The target is a bacterial Cupin 2 conserved barrel domain-containing protein, or one domain of it: MAKSRGWKVARIEDVPPMEDSFTKGWHSIRWYFGIKGFGVNAITREKGEWLTKEHDEIKTDHQELFIILEGKAKFTLDGKEVMAPAGAMIFAEPKVKRAADALDTPTTMLIIGAPTNKKYTSQSWT

The starting design is a 65-residue minibinder: SERQERIERVAAEQFLAANGKDPDLATNLQIFAREIAPDRYEVAVINSDGDVAHFIADVTDEEAQ

A model of the two together, with the target as the first chain:
């Protein structure tokens, strides 16, 4: 199977959300693009609904970045509540227990994560 | 609730073990469970890559305590 051009453009709403009662609104962006090197997904929910259920990433050793694209979220980060309006970015090291709930309808959150065990090379040219 | 959280954890650990994975990975899953019959639950999990799995788990009252 040939994917000759090597690029694809889409909007999050073009990625079909899951429709089951548990995971409704989950956009599997990683699968949509065939991304193999990092996790990236989004969730669109209504006020009062979960955005991420409480968990940590200790065993997987993932760093995660959460970005609120629309609406507003309440994060609980190791027991501390943080309010996250659209444009907010929330970073969690693997050990952090994180949970989030939607405060507006709709709320859309982008979730990005990858293992920390790969070599990372920072480049600075400013 | 604590009971709901315990049921979720037990179901996820059973699933992980049945698939040859370390049950302690359950702490890294987002876990959803709903009772469909006595001691029987439909369950969904989301892993760290965002992959979703659905399954049926049997969790007794003793295990849920």
């Amino acid at each position: 199977m040939a994917k000759s051009r090597g690029w694809k453009v889409a909007r999050i709403e073009d990625v079909p959300p899951m429709e089951d009662s548990f995971t409704k609104g989950w956009h599997s962006i990683r699968w949509y693009f065939g991304i193999k090197g990092f996790g990236v997904n989004a969730i669109t929910r209504e006020k009062g609904e979960w955005l991420t259920k409480e968990h940590d990433e200790i065993k997987t050793d993932h760093q995660e970045l959460f970005i609120i694209l629309e609406g507003k979220a309440k994060f609980t980060l190791d027991g501390k509540e943080v309010m996250a309006p659209a444009g907010a970015m929330i970073f969690a090291e693997p050990k952090v227990k994180r949970a989030a709930d939607a405060l507006d309808t709709p709320t859309t959150m982008l979730i990005i994560g990858a293992p920390t065990n790969k070599k990372y090379t920072s480049q600075s040219w400013t | 609730s604590e009971r709901q959280e315990r049921i979720e954890r037990v179901a996820a650990e059973q699933f992980l073990a049945a698939n040859g994975k370390d049950p302690d990975l359950a702490t890294n899953l987002q876990i959803f469970a709903r009772e469909i019959a006595p001691d029987r639950y439909e369950v969904a999990v989301i892993n760290s890559d965002g992959d979703v799995a659905h399954f049926i788990a049997d969790v007794t009252d003793e295990e849920a305590q």

The site consists mostly of target loops. The binder's strands cover a largely aromatic patch around target F22, W26 and W50, while its second helix and nearby loops meet the polar stretch from target K53 to H62. Every structure and binding outcome here comes from computation, not experiment. All replacements are in the binder.

Binder Q30, in the first strand, touches target T52, K53 and H55. The backbones of loop residue D49 and third-strand G50 hydrogen-bond to target R30, N41 and W26, and binder V52 rests on target M18. Does Q30H/D49T/G50D/V52L tend to improve or spoil binding? It is predicted to spoil it. The new D50 pairs with target R30, T49 shifts to target V40, L52 moves to target W125, and H30 keeps the bond to target T52. Bonds to target K53 and D56 disappear, which may outweigh these gains.

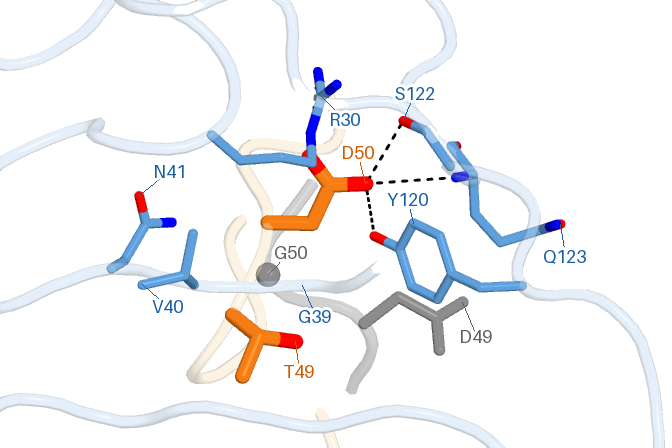
D49T/G50D near target R30, V40 and S122, with the old binder laid onto the new pose, old side chains gray, new ones orange and target residues blue. These views use one predicted model apiece and draw its polar contacts as dashes; the discussion ignores those that don't recur across predictions.

Binder R34, in the first strand, hydrogen-bonds to target S21 and leans on target F22. How would binding shift with R34K? It would probably not shift. Lysine keeps the ring contact without the hydrogen bond, suggesting that the bond adds little. The starting design stays.

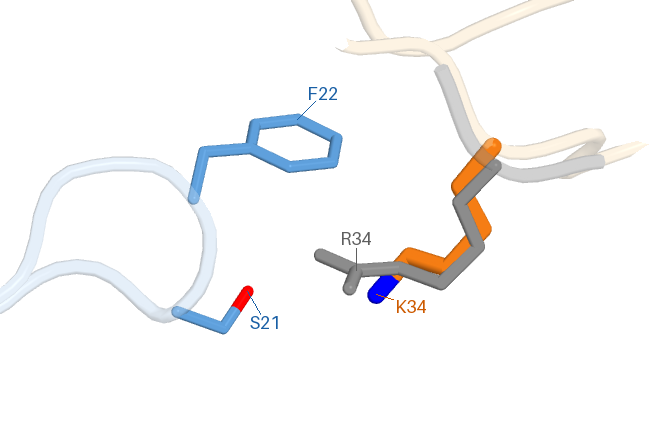
R34K beside target S21 and F22.

Binder loop residue S48 hydrogen-bonds to target E57 and T60 and touches target H62. How would you characterise S48K? Predicted binding is severely impaired, with no reliable placement of the binder. A long, charged side chain may not fit here.

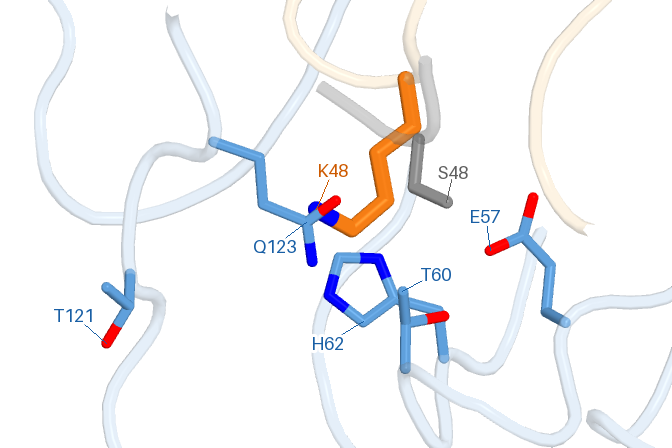
S48K near target E57, T60 and H62.

Binder strand residues R34 and E42 contact target F22, which binder V43 only grazes, and binder V52 meets target M18. What happens with R34L/E42W/V43H/V52A? Binding likely falls steeply, and no convincing complex forms. Alanine may leave a hydrophobic gap, though any of the replacements could be responsible.

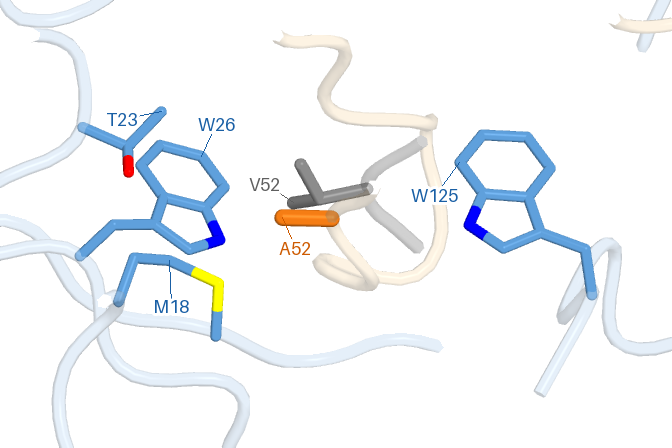
V52A near target M18, T23 and W26.

Binder F32, in the first strand, lies against target F22, W50 and K53. Does F32L help or hurt? In the prediction it does neither, and it is not kept. Leucine reaches the same residues, although the binder loses a salt bridge and a backbone bond to target K53. A sizeable hydrophobic side chain seems sufficient.

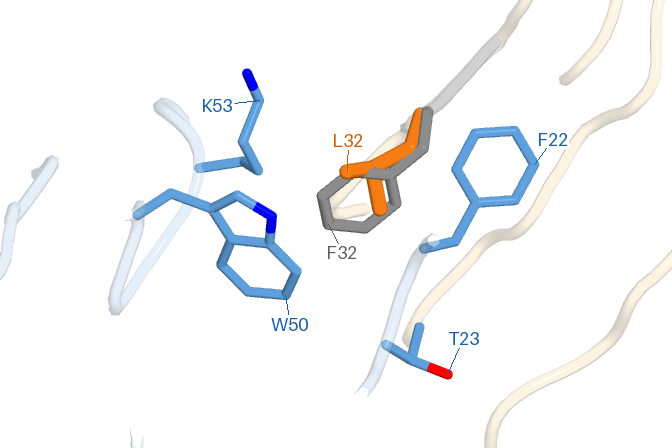
F32L among target F22, W50 and K53.

Binder loop residue N28 bonds to the backbone of target D56, K59 and T60. In the binder's strands, A33 brushes target F22, and I46 covers target T23, W26 and W50. How would binding respond to N28L/A33P/I46Q? It would likely weaken greatly. There is no dependable structure to inspect, but leucine lacks a hydrogen-bonding side chain, proline can break a strand, and glutamine may suit the tryptophans poorly.

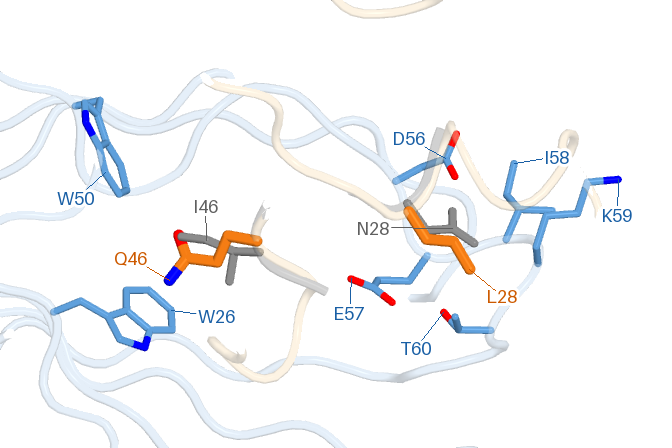
N28L/I46Q laid onto the earlier pose, near target W26, W50, D56 and K59.

Binder V43 skims target F22, S48 bonds to target E57 and T60, and third-strand H54 bonds to target D20. What is the outcome of V43A/S48V/H54L? Predicted binding improves, making this the best design so far. The new V48 fits against target E57, T60, H62 and Q123, L54 stays on target D20, and A43 remains peripheral. Better packing may compensate for the lost polar bonds, including those to target R30, but no single replacement can take the credit.

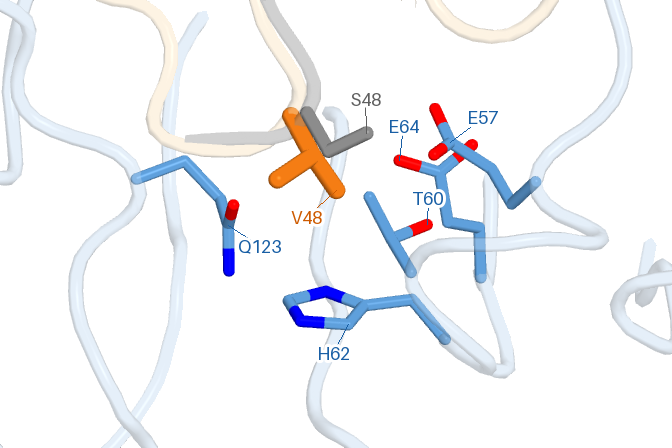
S48V among target E57, T60, H62 and Q123.

In this binder, loop residue K21 bonds to the backbone of target S124, Q30 and F32 flank target K53, and the G50 backbone bonds to target W26 and S28. What happens with K21P/Q30N/F32Y/G50A? Expected binding drops sharply, leaving the binder's position uncertain. Proline may distort the loop, or alanine may crowd a space that suits glycine.

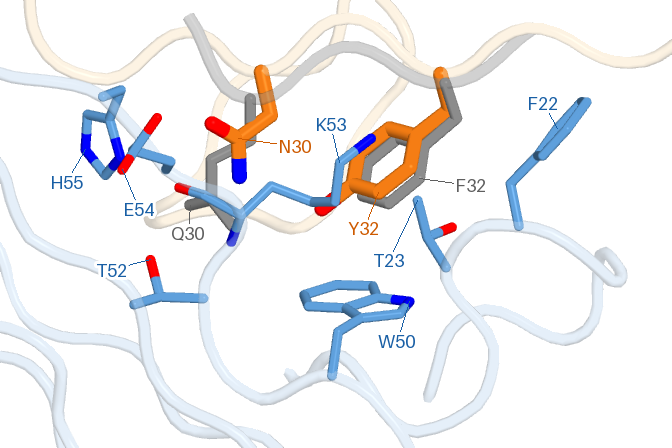
Q30N/F32Y laid onto the earlier pose, near target F22, W50 and K53.

Binder Q30 bonds to target T52 and the backbone of target K53, while binder A33 and E42 border target F22. Does Q30N/A33P/E42P improve or spoil binding? It is predicted to spoil it badly, with no settled complex. Proline lacks the backbone hydrogen used in strand pairing, so the binder's sheet may suffer.

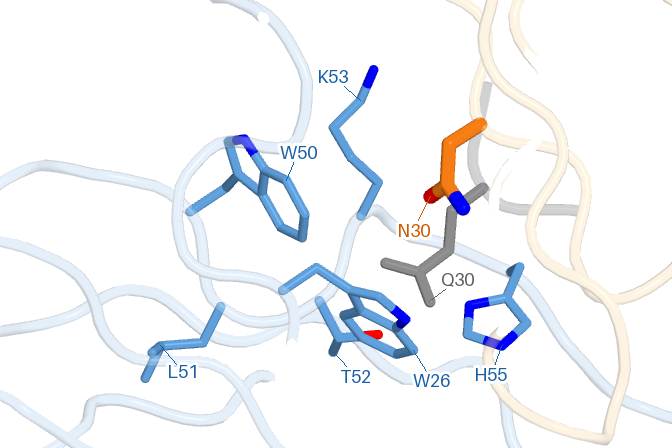
Q30N laid onto the earlier pose, beside target T52, K53 and H55.

Along the binder's first strand, F32 touches target F22, T23, W50 and K53, A33 grazes target F22, and R34 meets target S21 and F22. How would binding shift with F32V/A33E/R34Y? It would probably become far weaker, and no trustworthy arrangement emerges. Valine may fall short where leucine can reach, though the neighbouring replacements cloud that comparison.

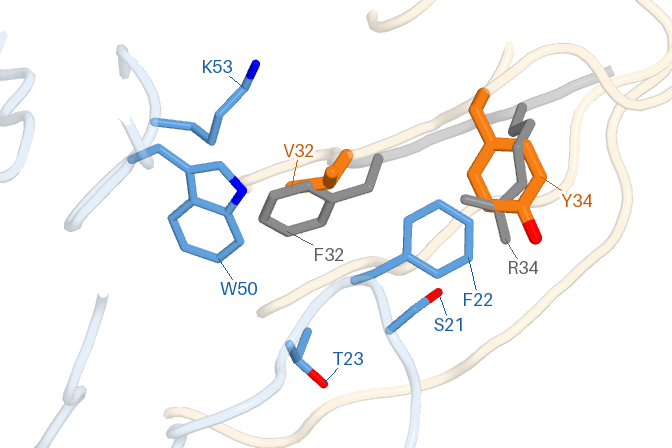
F32V/R34Y near target S21, F22 and W50.

Binder L16, in the first helix, has no lasting target contact, while F32 covers the aromatic patch. In the binder's third strand, V52 touches target M18, T23 and W26, and A53 touches target W125. How would you judge L16E/F32N/V52I/A53E? Computed binding is greatly impaired, and the docking is unreliable. Polar groups at formerly hydrophobic positions could damage either the interface or the fold.

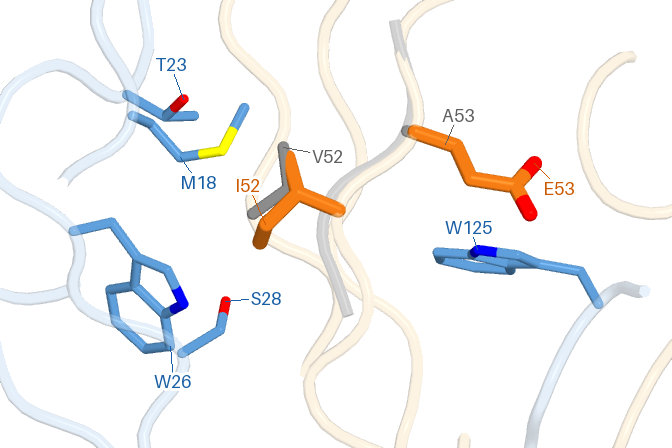
V52I/A53E laid onto the earlier pose, near target M18, W26 and W125.

Binder D51, in the third strand, now rests only on target W125. What happens with D51Q? Binding likely goes up, and this becomes the best design so far. Glutamine hydrogen-bonds to target S124, T126 and the W125 backbone, and also touches target W31. Elsewhere, binder D49 gains a salt bridge with target R30. The longer amide can donate hydrogen bonds as well as accept them, which probably suits the hydroxyls and backbone of this target tail.

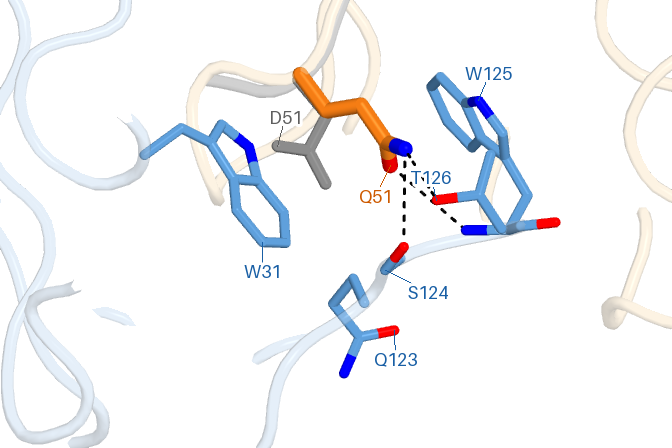
D51Q beside target W31, S124, W125 and T126.

Binder F15, in the first helix, joins Q51 against target W125. The binder's I31 backbone bonds to target K53, next to where F32 covers the aromatic patch. Does F15I/I31L/F32A/Q51V help or hurt? It is predicted to hurt greatly, with no credible binding geometry. Losing both rings and glutamine's bonds could loosen separate parts of the interface at once.

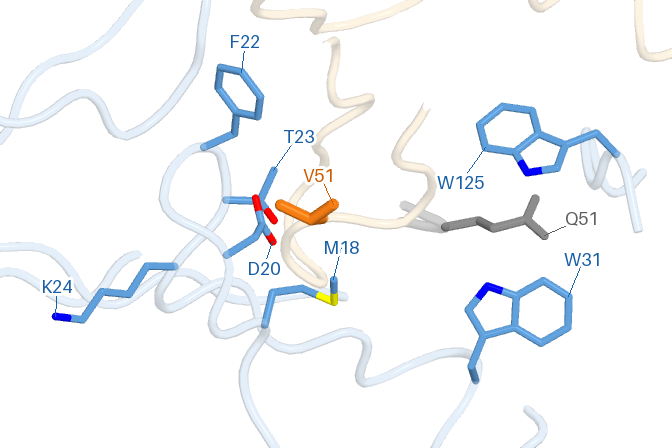
Q51V laid onto the earlier pose, with target M18, W31 and W125.

Binder T27, in the second helix, shares a backbone bond with target D56. Binder Q30 holds target K53, A43 skims target F22, and Q51 grips the target's tail. How would binding respond to T27G/Q30D/A43R/Q51M? It would likely weaken a great deal, and the complex is left unresolved. Methionine cannot reproduce the amide's bonds and glycine may loosen the helix, but their effects cannot be separated from the rest.

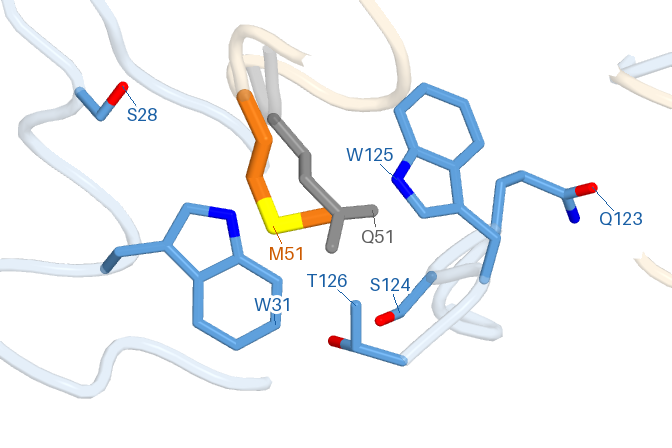
Q51M laid onto the earlier pose, near target S124, W125 and T126.

Binder Q4, in the first helix, makes no steady contact, whereas N28 bonds to target D56, K59 and T60. Its loop neighbour L29 lightly brushes target E54, H55 and W125, as binder A43 does target F22. What is the outcome of Q4R/N28S/L29M/A43V? Predicted binding improves, giving a new best design so far. The new S28 bonds to the backbone of target D56, I58 and K59, and M29 settles on target W125. Binder R4 and the restored V43 add no contacts. A closer loop fit may offset the loss of binder T27's backbone bond and D49's salt bridge, though no replacement is tested alone.

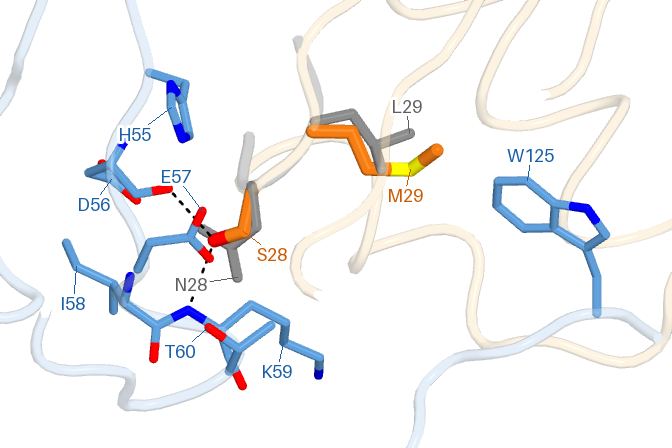
N28S/L29M near target D56, I58, K59 and W125.

Binder F15 and N19, both in the first helix, lie against target W125, and binder R34 meets target S21 and F22. What happens with F15Y/N19L/R34K? Binding likely goes far down. The ring contacts persist, but hydrogen bonds to target S21, I58 and T126 vanish. Since R34K alone makes little difference in the starting design, suspicion falls on the helix replacements, although the contacts do not fully explain so large a drop.

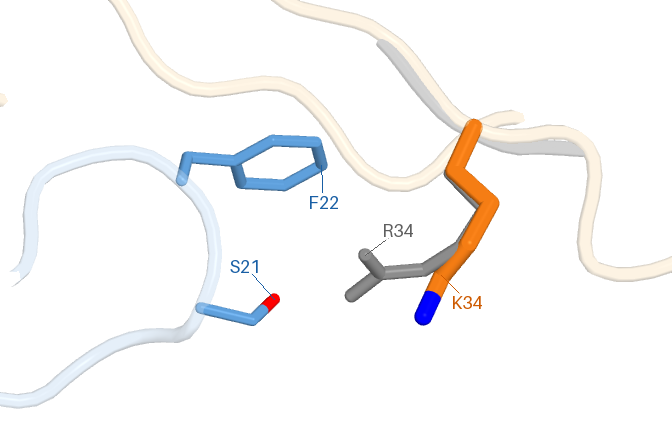
R34K with target S21 and F22.

Binder Q51 bonds to target S124, T126 and the W125 backbone. Does Q51D tend to improve or spoil binding? It is predicted to spoil it. Aspartate still touches target W125 but bonds only to target S124, supporting the idea that glutamine's reach and hydrogen-bond donor matter.

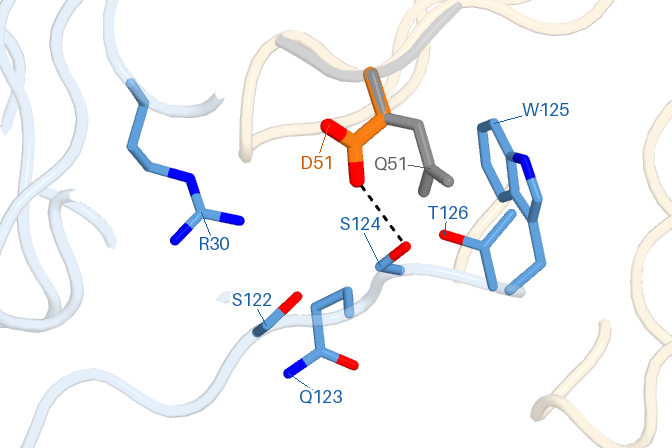
Q51D beside target S124, W125 and T126.

The best design overall carries Q4R/N28S/L29M/S48V/D51Q/H54L and is predicted to bind far better than the start, with a confidently modelled interface: SERRERIERVAAEQFLAANGKDPDLATSMQIFAREIAPDRYEVAVINVDGQVALFIADVTDEEAQ

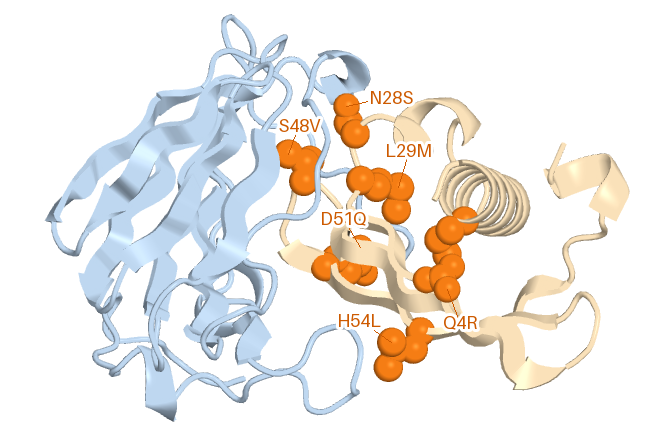
The final complex, with the target pale blue, the binder pale orange and side chains that differ from the start as orange spheres.

The predictions favor a binder that covers the aromatic patch and also holds the target's tail. On the patch, they favor a sizeable hydrophobic residue at binder position 32, phenylalanine or leucine, supported by I46 and V52. At the tail, binder F15, N19, M29 and A53 surround target W125, and glutamine at position 51 is the best-supported single choice, outperforming aspartate in both comparisons.

Along the target's polar stretch, the favored binder keeps Q30 and uses compact side chains, serine at 28 and valine at 48, though both arrive alongside other replacements. The predictions argue directly against lysine at 48. Less certainly, because the evidence comes from combined replacements, they discourage prolines in the strands, small or polar residues at 32, nonpolar residues at 51, and disturbing the first helix where it meets target W125.